Mutations in an antibody Fv directed at cytochrome b-c1 complex subunit 7

Target, cytochrome b-c1 complex subunit 7 of Cyberlindnera jadinii: MASHTSIVKAGDFILRTPVLRSIFVPAAKLFCAYSGYRQLGLKFDDLIHEENPTVQKALSRLPKDEIYARNFRMLTAAQCGITHHLLSADKALKPSEDTPYLLPYLLELEAEAAERVELDNVEVAK

Starting Fv: VH: QVQLVQSGAEVKKPGASVKVSCKASGYNITFYWMHWVRQAPGQGLEWMGYIFPALSYTKYNEKFKGKATMTSDTSASTAYMELSSLRSDDTAVYYCARDYGSFRWGFAYWGQGTTVTVSS VL: DIVMTQSPSTLSASVGDRVTITCKASQSIDNDLAWYQQKPGKAPKLLISDATTLQSGVPSRFSGSGSGTEFTLTISSLQPDDFATYFCQQYITTPRTFGQGTKLEIK

Numbering is sequential along each chain. Binder residues carry the prefix VH or VL, and unprefixed residues belong to the target. All structures and effects on binding are computed from models of the complex, not measured.

The site is largely helical. A nonpolar patch formed by Pro100, Leu103, Pro104, Tyr105 and Leu107 initially receives VH Trp33, VH Phe52, VH Leu55 and VH Tyr57. The acidic stretch of Glu108, Glu112 and Glu115 faces CDR-H1 and CDR-H3, the latter also reaching Lys57 and Arg61. The VL loops meet Lys64 and Asp65. Each candidate derives from, and is compared with, the current lead, at first the starting Fv.

1. VH p.Thr30Ile, VH p.Phe103Asp, VH p.Trp105Asp and VL p.Ile92Trp leave predicted binding essentially unchanged. The CDR-H3 aromatics had rested against Arg61 and Tyr105; now VH Asp103 forms a salt bridge with Lys57, and VH Asp105 with Arg61. Charge pairing may roughly repay the lost packing. VH Ile30 only grazes Lys9, and VL Trp92 preserves the contacts with Lys64.

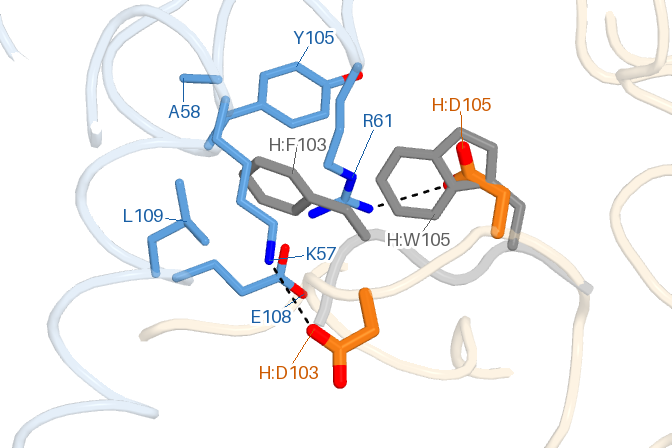
VH p.Phe103Asp and VH p.Trp105Asp, with old side chains gray, new ones orange, and target residues including Lys57, Arg61 and Tyr105 blue. Only one of the repeated predictions is pictured each time, with dashes for its possible hydrogen bonds; a bond that most other predictions lack is treated as absent in the text.

2. With VH p.Trp33Phe, VH p.Leu55Val, VH p.Gly101Arg and VL p.Arg96Gln, computed binding stays about level. VH Phe33 keeps Pro104 and Tyr105 and adds Glu108, whereas the shorter VH Val55 no longer reaches Pro104 or Leu107. VH Arg101 makes only marginal contact, and VL Gln96, like the arginine before it, has no steady partner. Small gains and losses may cancel.

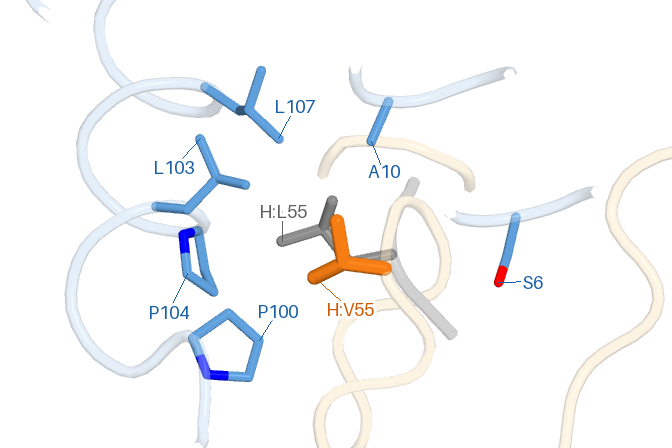
VH p.Leu55Val beside Pro100, Leu103, Pro104 and Leu107.

3. VH p.Phe52Ile and VH p.Lys59Tyr greatly reduce predicted binding. They remove a ring lying against Pro104 and Leu107 and a charge paired with Asp65. The candidate cannot be placed reliably on the target, so its new contacts are unknown and neither mutation can be singled out.

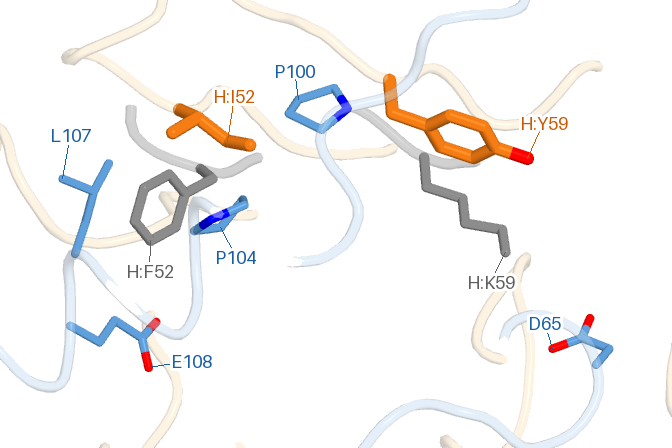
VH p.Phe52Ile and VH p.Lys59Tyr with Asp65, Pro104 and Leu107.

4. The combination of VH p.Phe103Trp and VL p.Thr93Asp probably underperforms in silico. VH Trp103 fills much the same site as the phenylalanine, adding hydrogen bonds to Glu108 and the Tyr105 backbone. VL Asp93, however, puts a negative charge beside Asp65, the threonine's former hydrogen-bond partner, and VL Ile92 loses its hold on Lys64. Repulsion may outweigh the added bonds.

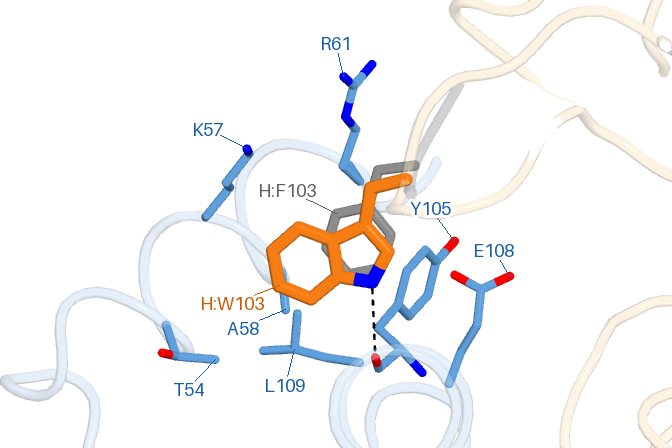
VH p.Phe103Trp among Thr54, Lys57, Arg61, Tyr105 and Glu108.

5. For VH p.Tyr32Arg, VH p.Ser102Gly, VH p.Phe103Pro and VH p.Trp105Gly, predicted affinity decreases. VH Arg32 replaces the tyrosine's contacts with salt bridges to Glu108, Glu112 and Glu115, a good chemical match. Yet VH Pro103 and VH Gly105 make no lasting contact, and losing the aromatic packing on Arg61 and Tyr105 plausibly costs more.

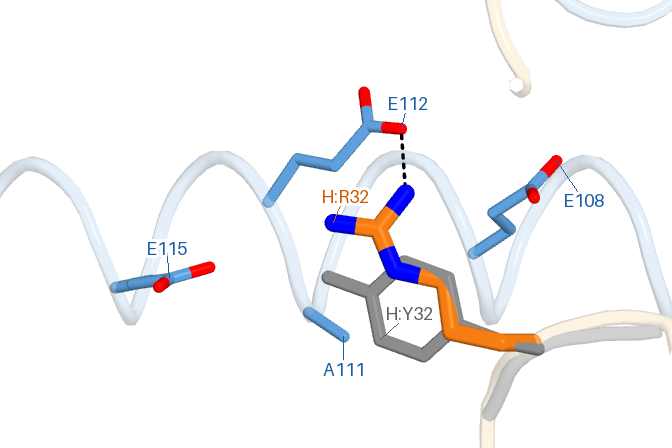
VH p.Tyr32Arg facing Glu108, Glu112 and Glu115.

6. After VH p.Phe103Gly and VL p.Ile92Tyr, predicted binding is about unchanged. VH Gly103 gives up extensive packing and merely brushes Arg61 and Glu112. VL Tyr92 still lies against Lys64 but lacks the backbone hydrogen bond. Despite its broad contact, the VH Phe103 ring appears dispensable.

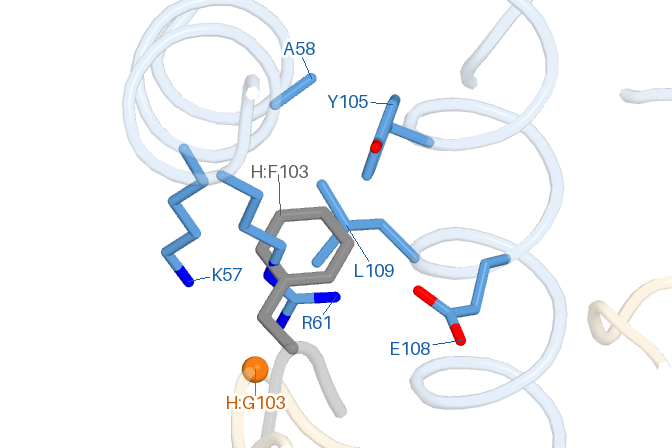
VH p.Phe103Gly with Lys57, Arg61, Tyr105 and Leu109.

7. VH p.Trp33Phe and VH p.Phe103Gly improve predicted binding, and this candidate becomes the current lead. VH Phe33 covers Pro104 and Tyr105 as the tryptophan did, while VH Gly103 again makes little contact. VH Tyr32 gains packing on Ala111, and VH Tyr57 on Pro104. Each mutation has appeared in a neutral candidate with other partners; together, the smaller residues may let neighboring loops settle better.

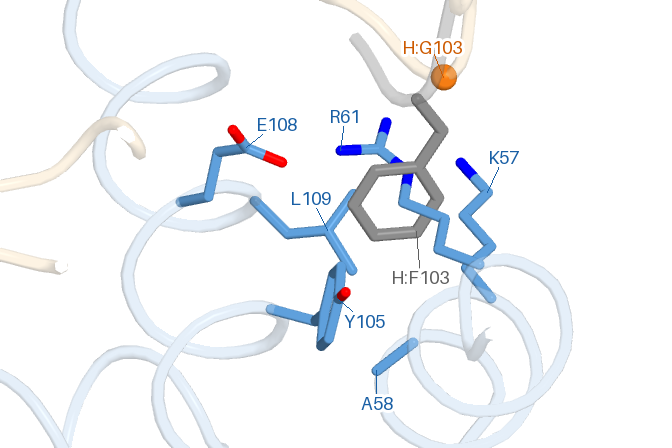
VH p.Phe103Gly near Lys57, Ala58, Arg61 and Tyr105.

8. With VH p.Tyr32Arg, VH p.Phe33Trp, VH p.Gly103Pro and VH p.Trp105Arg, computed binding goes down sharply. VH Arg32 pairs with Glu108 and Glu112 but approaches the like-charged Arg61, and VH Arg105 loses the tryptophan's contact with Arg61. Although VH Trp33 and VH Pro103 both touch Tyr105, the Fv shifts, and CDR-H2 sheds contacts with Thr99, Pro100 and Pro104. That displacement may underlie the loss.

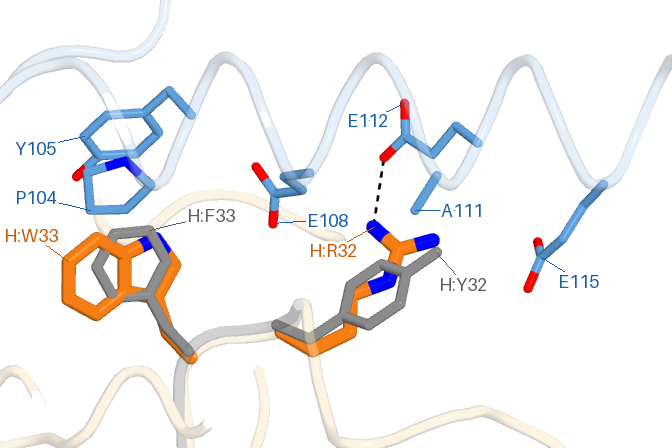
VH p.Tyr32Arg and VH p.Phe33Trp with Pro104, Tyr105, Glu108 and Glu112.

9. Pairing VH p.Gly103Arg with VL p.Asp30Trp is computed to be unfavorable. VH Arg103 bonds to Arg61 through its backbone but brings a positive charge alongside it. VL Trp30 exchanges a salt bridge with Lys64 for a glancing contact. Both mutations appear to worsen the charge match.

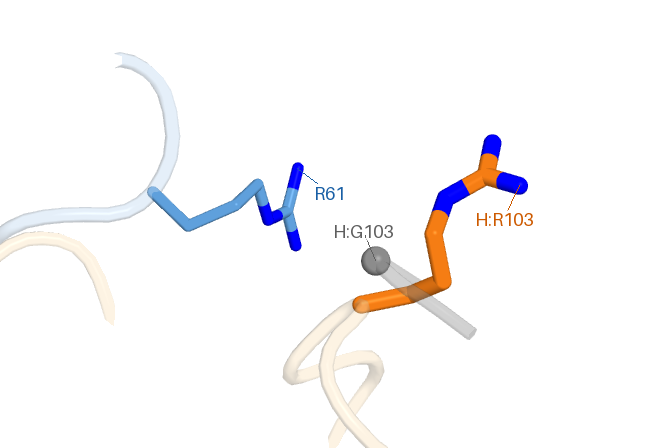
VH p.Gly103Arg next to Arg61.

10. For VH p.Gly101Asn, VH p.Ser102Ala and VL p.Thr93Trp, predicted affinity increases, and all are carried forward. VH Asn101 gains a backbone hydrogen bond to Arg61. VH Ala102 keeps the backbone bond to Glu112, adds another to Glu108, and nestles against Glu108 and Leu109. VL Trp93 offers a broader surface to the threonine's partners, Lys64 and Asp65. Closer seating of CDR-H3 is a plausible cause, though the contributions are not separated.

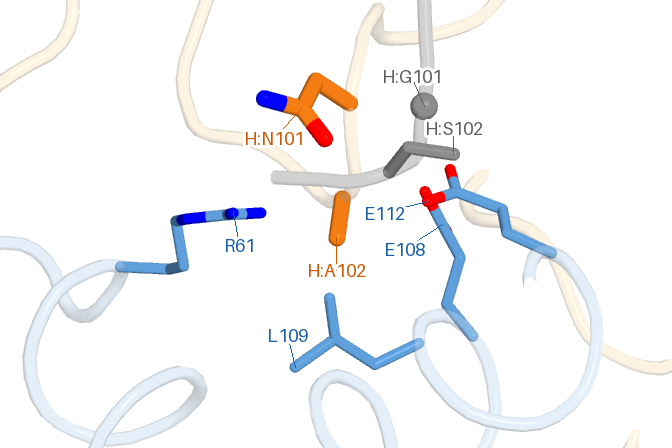
VH p.Ser102Ala and VH p.Gly101Asn near Arg61, Glu108, Leu109 and Glu112, with the previous binder superposed on the new pose.

11. VH p.Phe31Tyr, VL p.Ile92Tyr and VL p.Trp93Thr slightly reduce predicted binding. VH Tyr31 retains Ala111 but loses Val8, Asp12 and Leu107. VL Tyr92 maintains the Lys64 contacts, whereas VL Thr93 only skims the surface that the tryptophan covered. This is consistent with a modest contribution from the large VL ring.

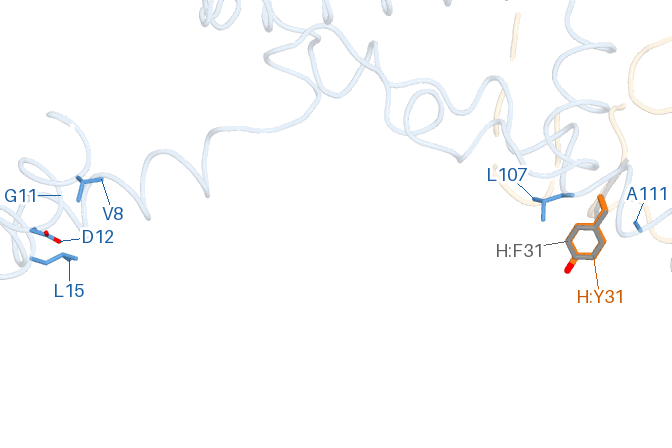
VH p.Phe31Tyr with Val8, Asp12, Leu107 and Ala111.

12. The candidate carrying VH p.Phe33Met, VL p.Ile92Glu, VL p.Trp93Tyr and VL p.Thr94Arg underperforms in silico. VH Met33 and VL Tyr93 keep their predecessors' partners. Salt bridges form from VL Glu92 to Lys64 and from VL Arg94 to Asp65 and Glu66, while VH Tyr32 and VH Ala102 lose contacts with Glu112, and VH Leu55 with Leu103. These mixed changes do not clearly explain the result.

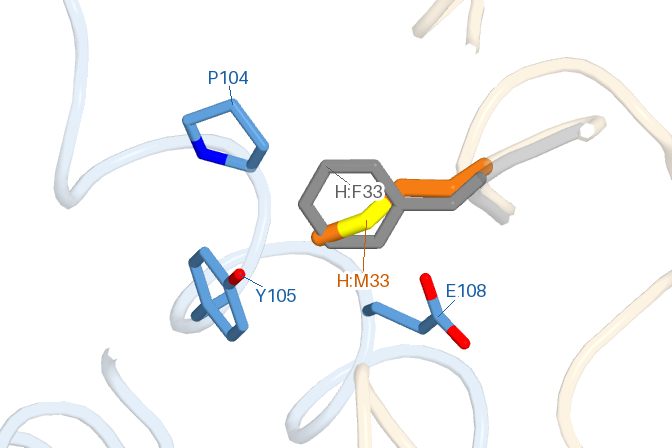
VH p.Phe33Met beside Pro104, Tyr105 and Glu108.

13. After VH p.Leu55Ser and VL p.Thr94His, predicted affinity decreases steeply. VH Leu55 had covered Pro100, Leu103 and Pro104, but the small, polar serine hardly reaches Pro100. VL His94 keeps the backbone bond to Asp65 and loses the side-chain bond. Uncovering the nonpolar patch is a likely cost, although the VL mutation may share responsibility.

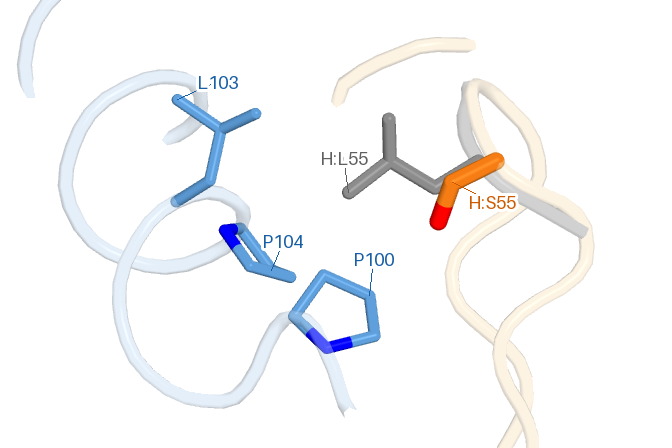
VH p.Leu55Ser with Pro100, Leu103 and Pro104.

14. Together, VH p.Phe31Tyr, VH p.Tyr32Arg and VL p.Ile92Asp are computed to be roughly neutral. VH Arg32 turns the hydrogen bond to Glu115 into a salt bridge, and VL Asp92 adds a salt bridge to Lys64. Possibly offsetting this, VH Tyr31 leaves Leu107, and backbone bonds to Glu108 and Arg61 disappear.

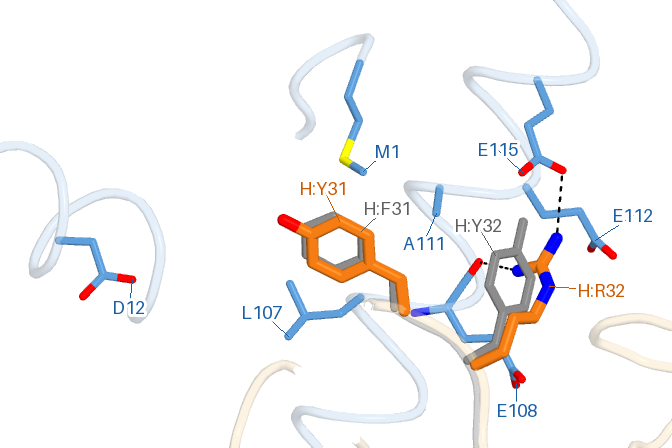
VH p.Phe31Tyr and VH p.Tyr32Arg with Met1, Glu108, Ala111 and Glu115.

15. VH p.Phe31Tyr and VH p.Ala102Ser leave predicted affinity about where it was. VH Tyr31 keeps Ala111 and trades its other partners for Phe13, which VH Thr30 and VH Ala54 also now touch. VH Ser102 loses the alanine's packing and backbone bonds. The gains around Phe13 may compensate.

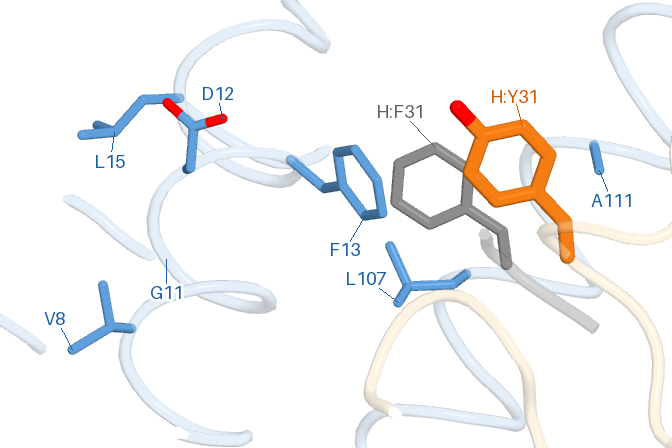
VH p.Phe31Tyr near Asp12, Phe13, Leu107 and Ala111.

16. With VH p.Phe31Tyr, VH p.Tyr32Arg, VH p.Trp105Arg and VL p.Ile92Asp, computed binding goes up slightly, and this candidate becomes the current lead. VH Tyr31 rests on Leu107 and Ala111, VH Arg32 pairs with Glu112 and Glu115, and VL Asp92 pairs with Lys64. Only VH p.Trp105Arg distinguishes it from candidate 14, so that mutation appears to tip the balance. Replacing a tryptophan that no longer has a steady partner, the arginine lies against Arg61 and bonds to its backbone despite their like charges. It made no such contact in candidate 8, suggesting that the benefit depends on its surroundings.

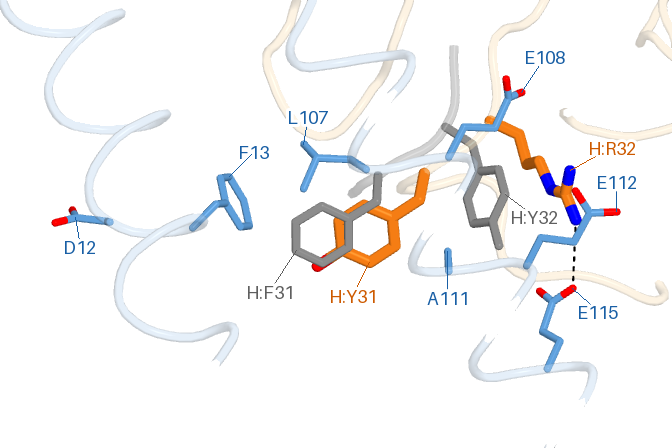
VH p.Phe31Tyr and VH p.Tyr32Arg with Leu107, Ala111, Glu112 and Glu115.

17. VH p.Phe33Trp, VH p.Gly103Asp and VL p.Trp93Gly reduce predicted binding. VH Asp103 gains salt bridges to Lys57, Arg61 and Arg116 but sits near the like-charged Glu112. VH Trp33 loses Glu108, VL Gly93 gives up packing on Lys64, Asp65 and Tyr68, and VL Thr94 loses its side-chain bond to Asp65. The new charge pairs seem insufficient to cover these losses.

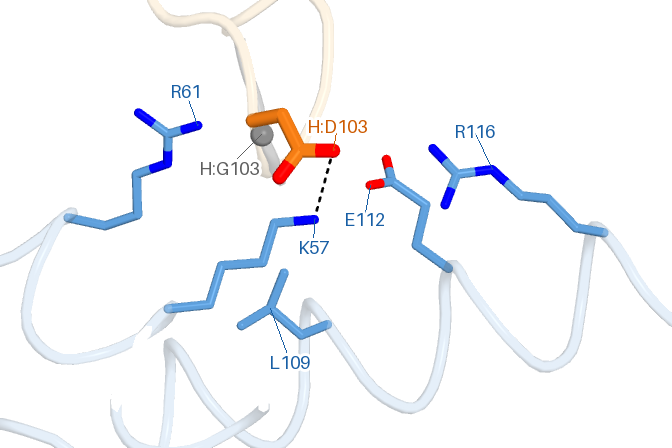
VH p.Gly103Asp among Lys57, Arg61, Glu112 and Arg116.

18. The combination of VH p.Tyr31Trp, VH p.Phe33Leu and VH p.Tyr57Asp is computed to be unfavorable. VH Trp31 extends to Ala10 and Phe13, but VH Leu33 loses Pro104 and Tyr105, and VH Asp57 loses Thr99 and Pro104. Removing aromatic cover around Pro104 probably outweighs the gain at the edge.

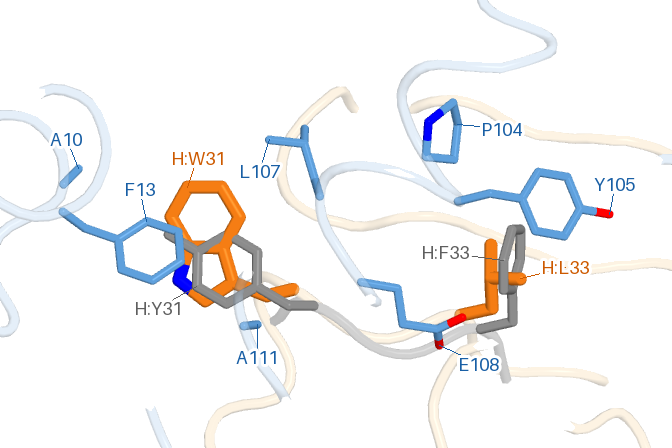
VH p.Tyr31Trp and VH p.Phe33Leu with Ala10, Phe13, Pro104 and Tyr105.

Candidate 16 is the best design overall and far outperforms the starting Fv in silico. It accumulates the mutations of candidates 7, 10 and 16: p.Phe31Tyr, p.Tyr32Arg, p.Trp33Phe, p.Gly101Asn, p.Ser102Ala, p.Phe103Gly and p.Trp105Arg in VH, and p.Ile92Asp and p.Thr93Trp in VL. Its interface is predicted with confidence.

Final Fv: VH: QVQLVQSGAEVKKPGASVKVSCKASGYNITYRFMHWVRQAPGQGLEWMGYIFPALSYTKYNEKFKGKATMTSDTSASTAYMELSSLRSDDTAVYYCARDYNAGRRGFAYWGQGTTVTVSS VL: DIVMTQSPSTLSASVGDRVTITCKASQSIDNDLAWYQQKPGKAPKLLISDATTLQSGVPSRFSGSGSGTEFTLTISSLQPDDFATYFCQQYDWTPRTFGQGTKLEIK

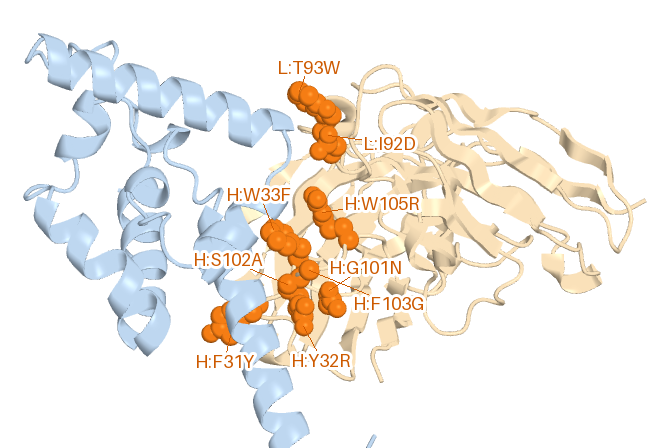
The final complex, with the target pale blue, the binder pale orange, and side chains that differ from the start as orange spheres.

Because mutations were made in groups, most preferences for single positions are inferences. On the patch from Pro100 to Leu107, the predictions favor nonpolar cover: phenylalanine at VH 33 and VH 52, leucine at VH 55 and tyrosine at VH 57, with an aromatic VH 31 beside Ala111. The acidic stretch accepts tyrosine or arginine at VH 32. In CDR-H3, they favor the small VH Ala102 and VH Gly103, which bond to the target through their backbones, flanked by VH Asn101 against Glu112 and VH Arg105 against Arg61. Around Lys64 and Asp65, they favor aspartate at VL 30, a large ring at VL 93 and a hydrogen-bonding threonine at VL 94, while VL 92 tolerates varied side chains.

The predictions disfavor candidates that shrink the nonpolar cover or make it polar, place proline or arginine at VH 103, or set an acid at VL 93 beside Asp65. Added salt bridges repeatedly fail to raise predicted affinity when packing is lost elsewhere, so the models favor adding charge only where the existing fit is preserved.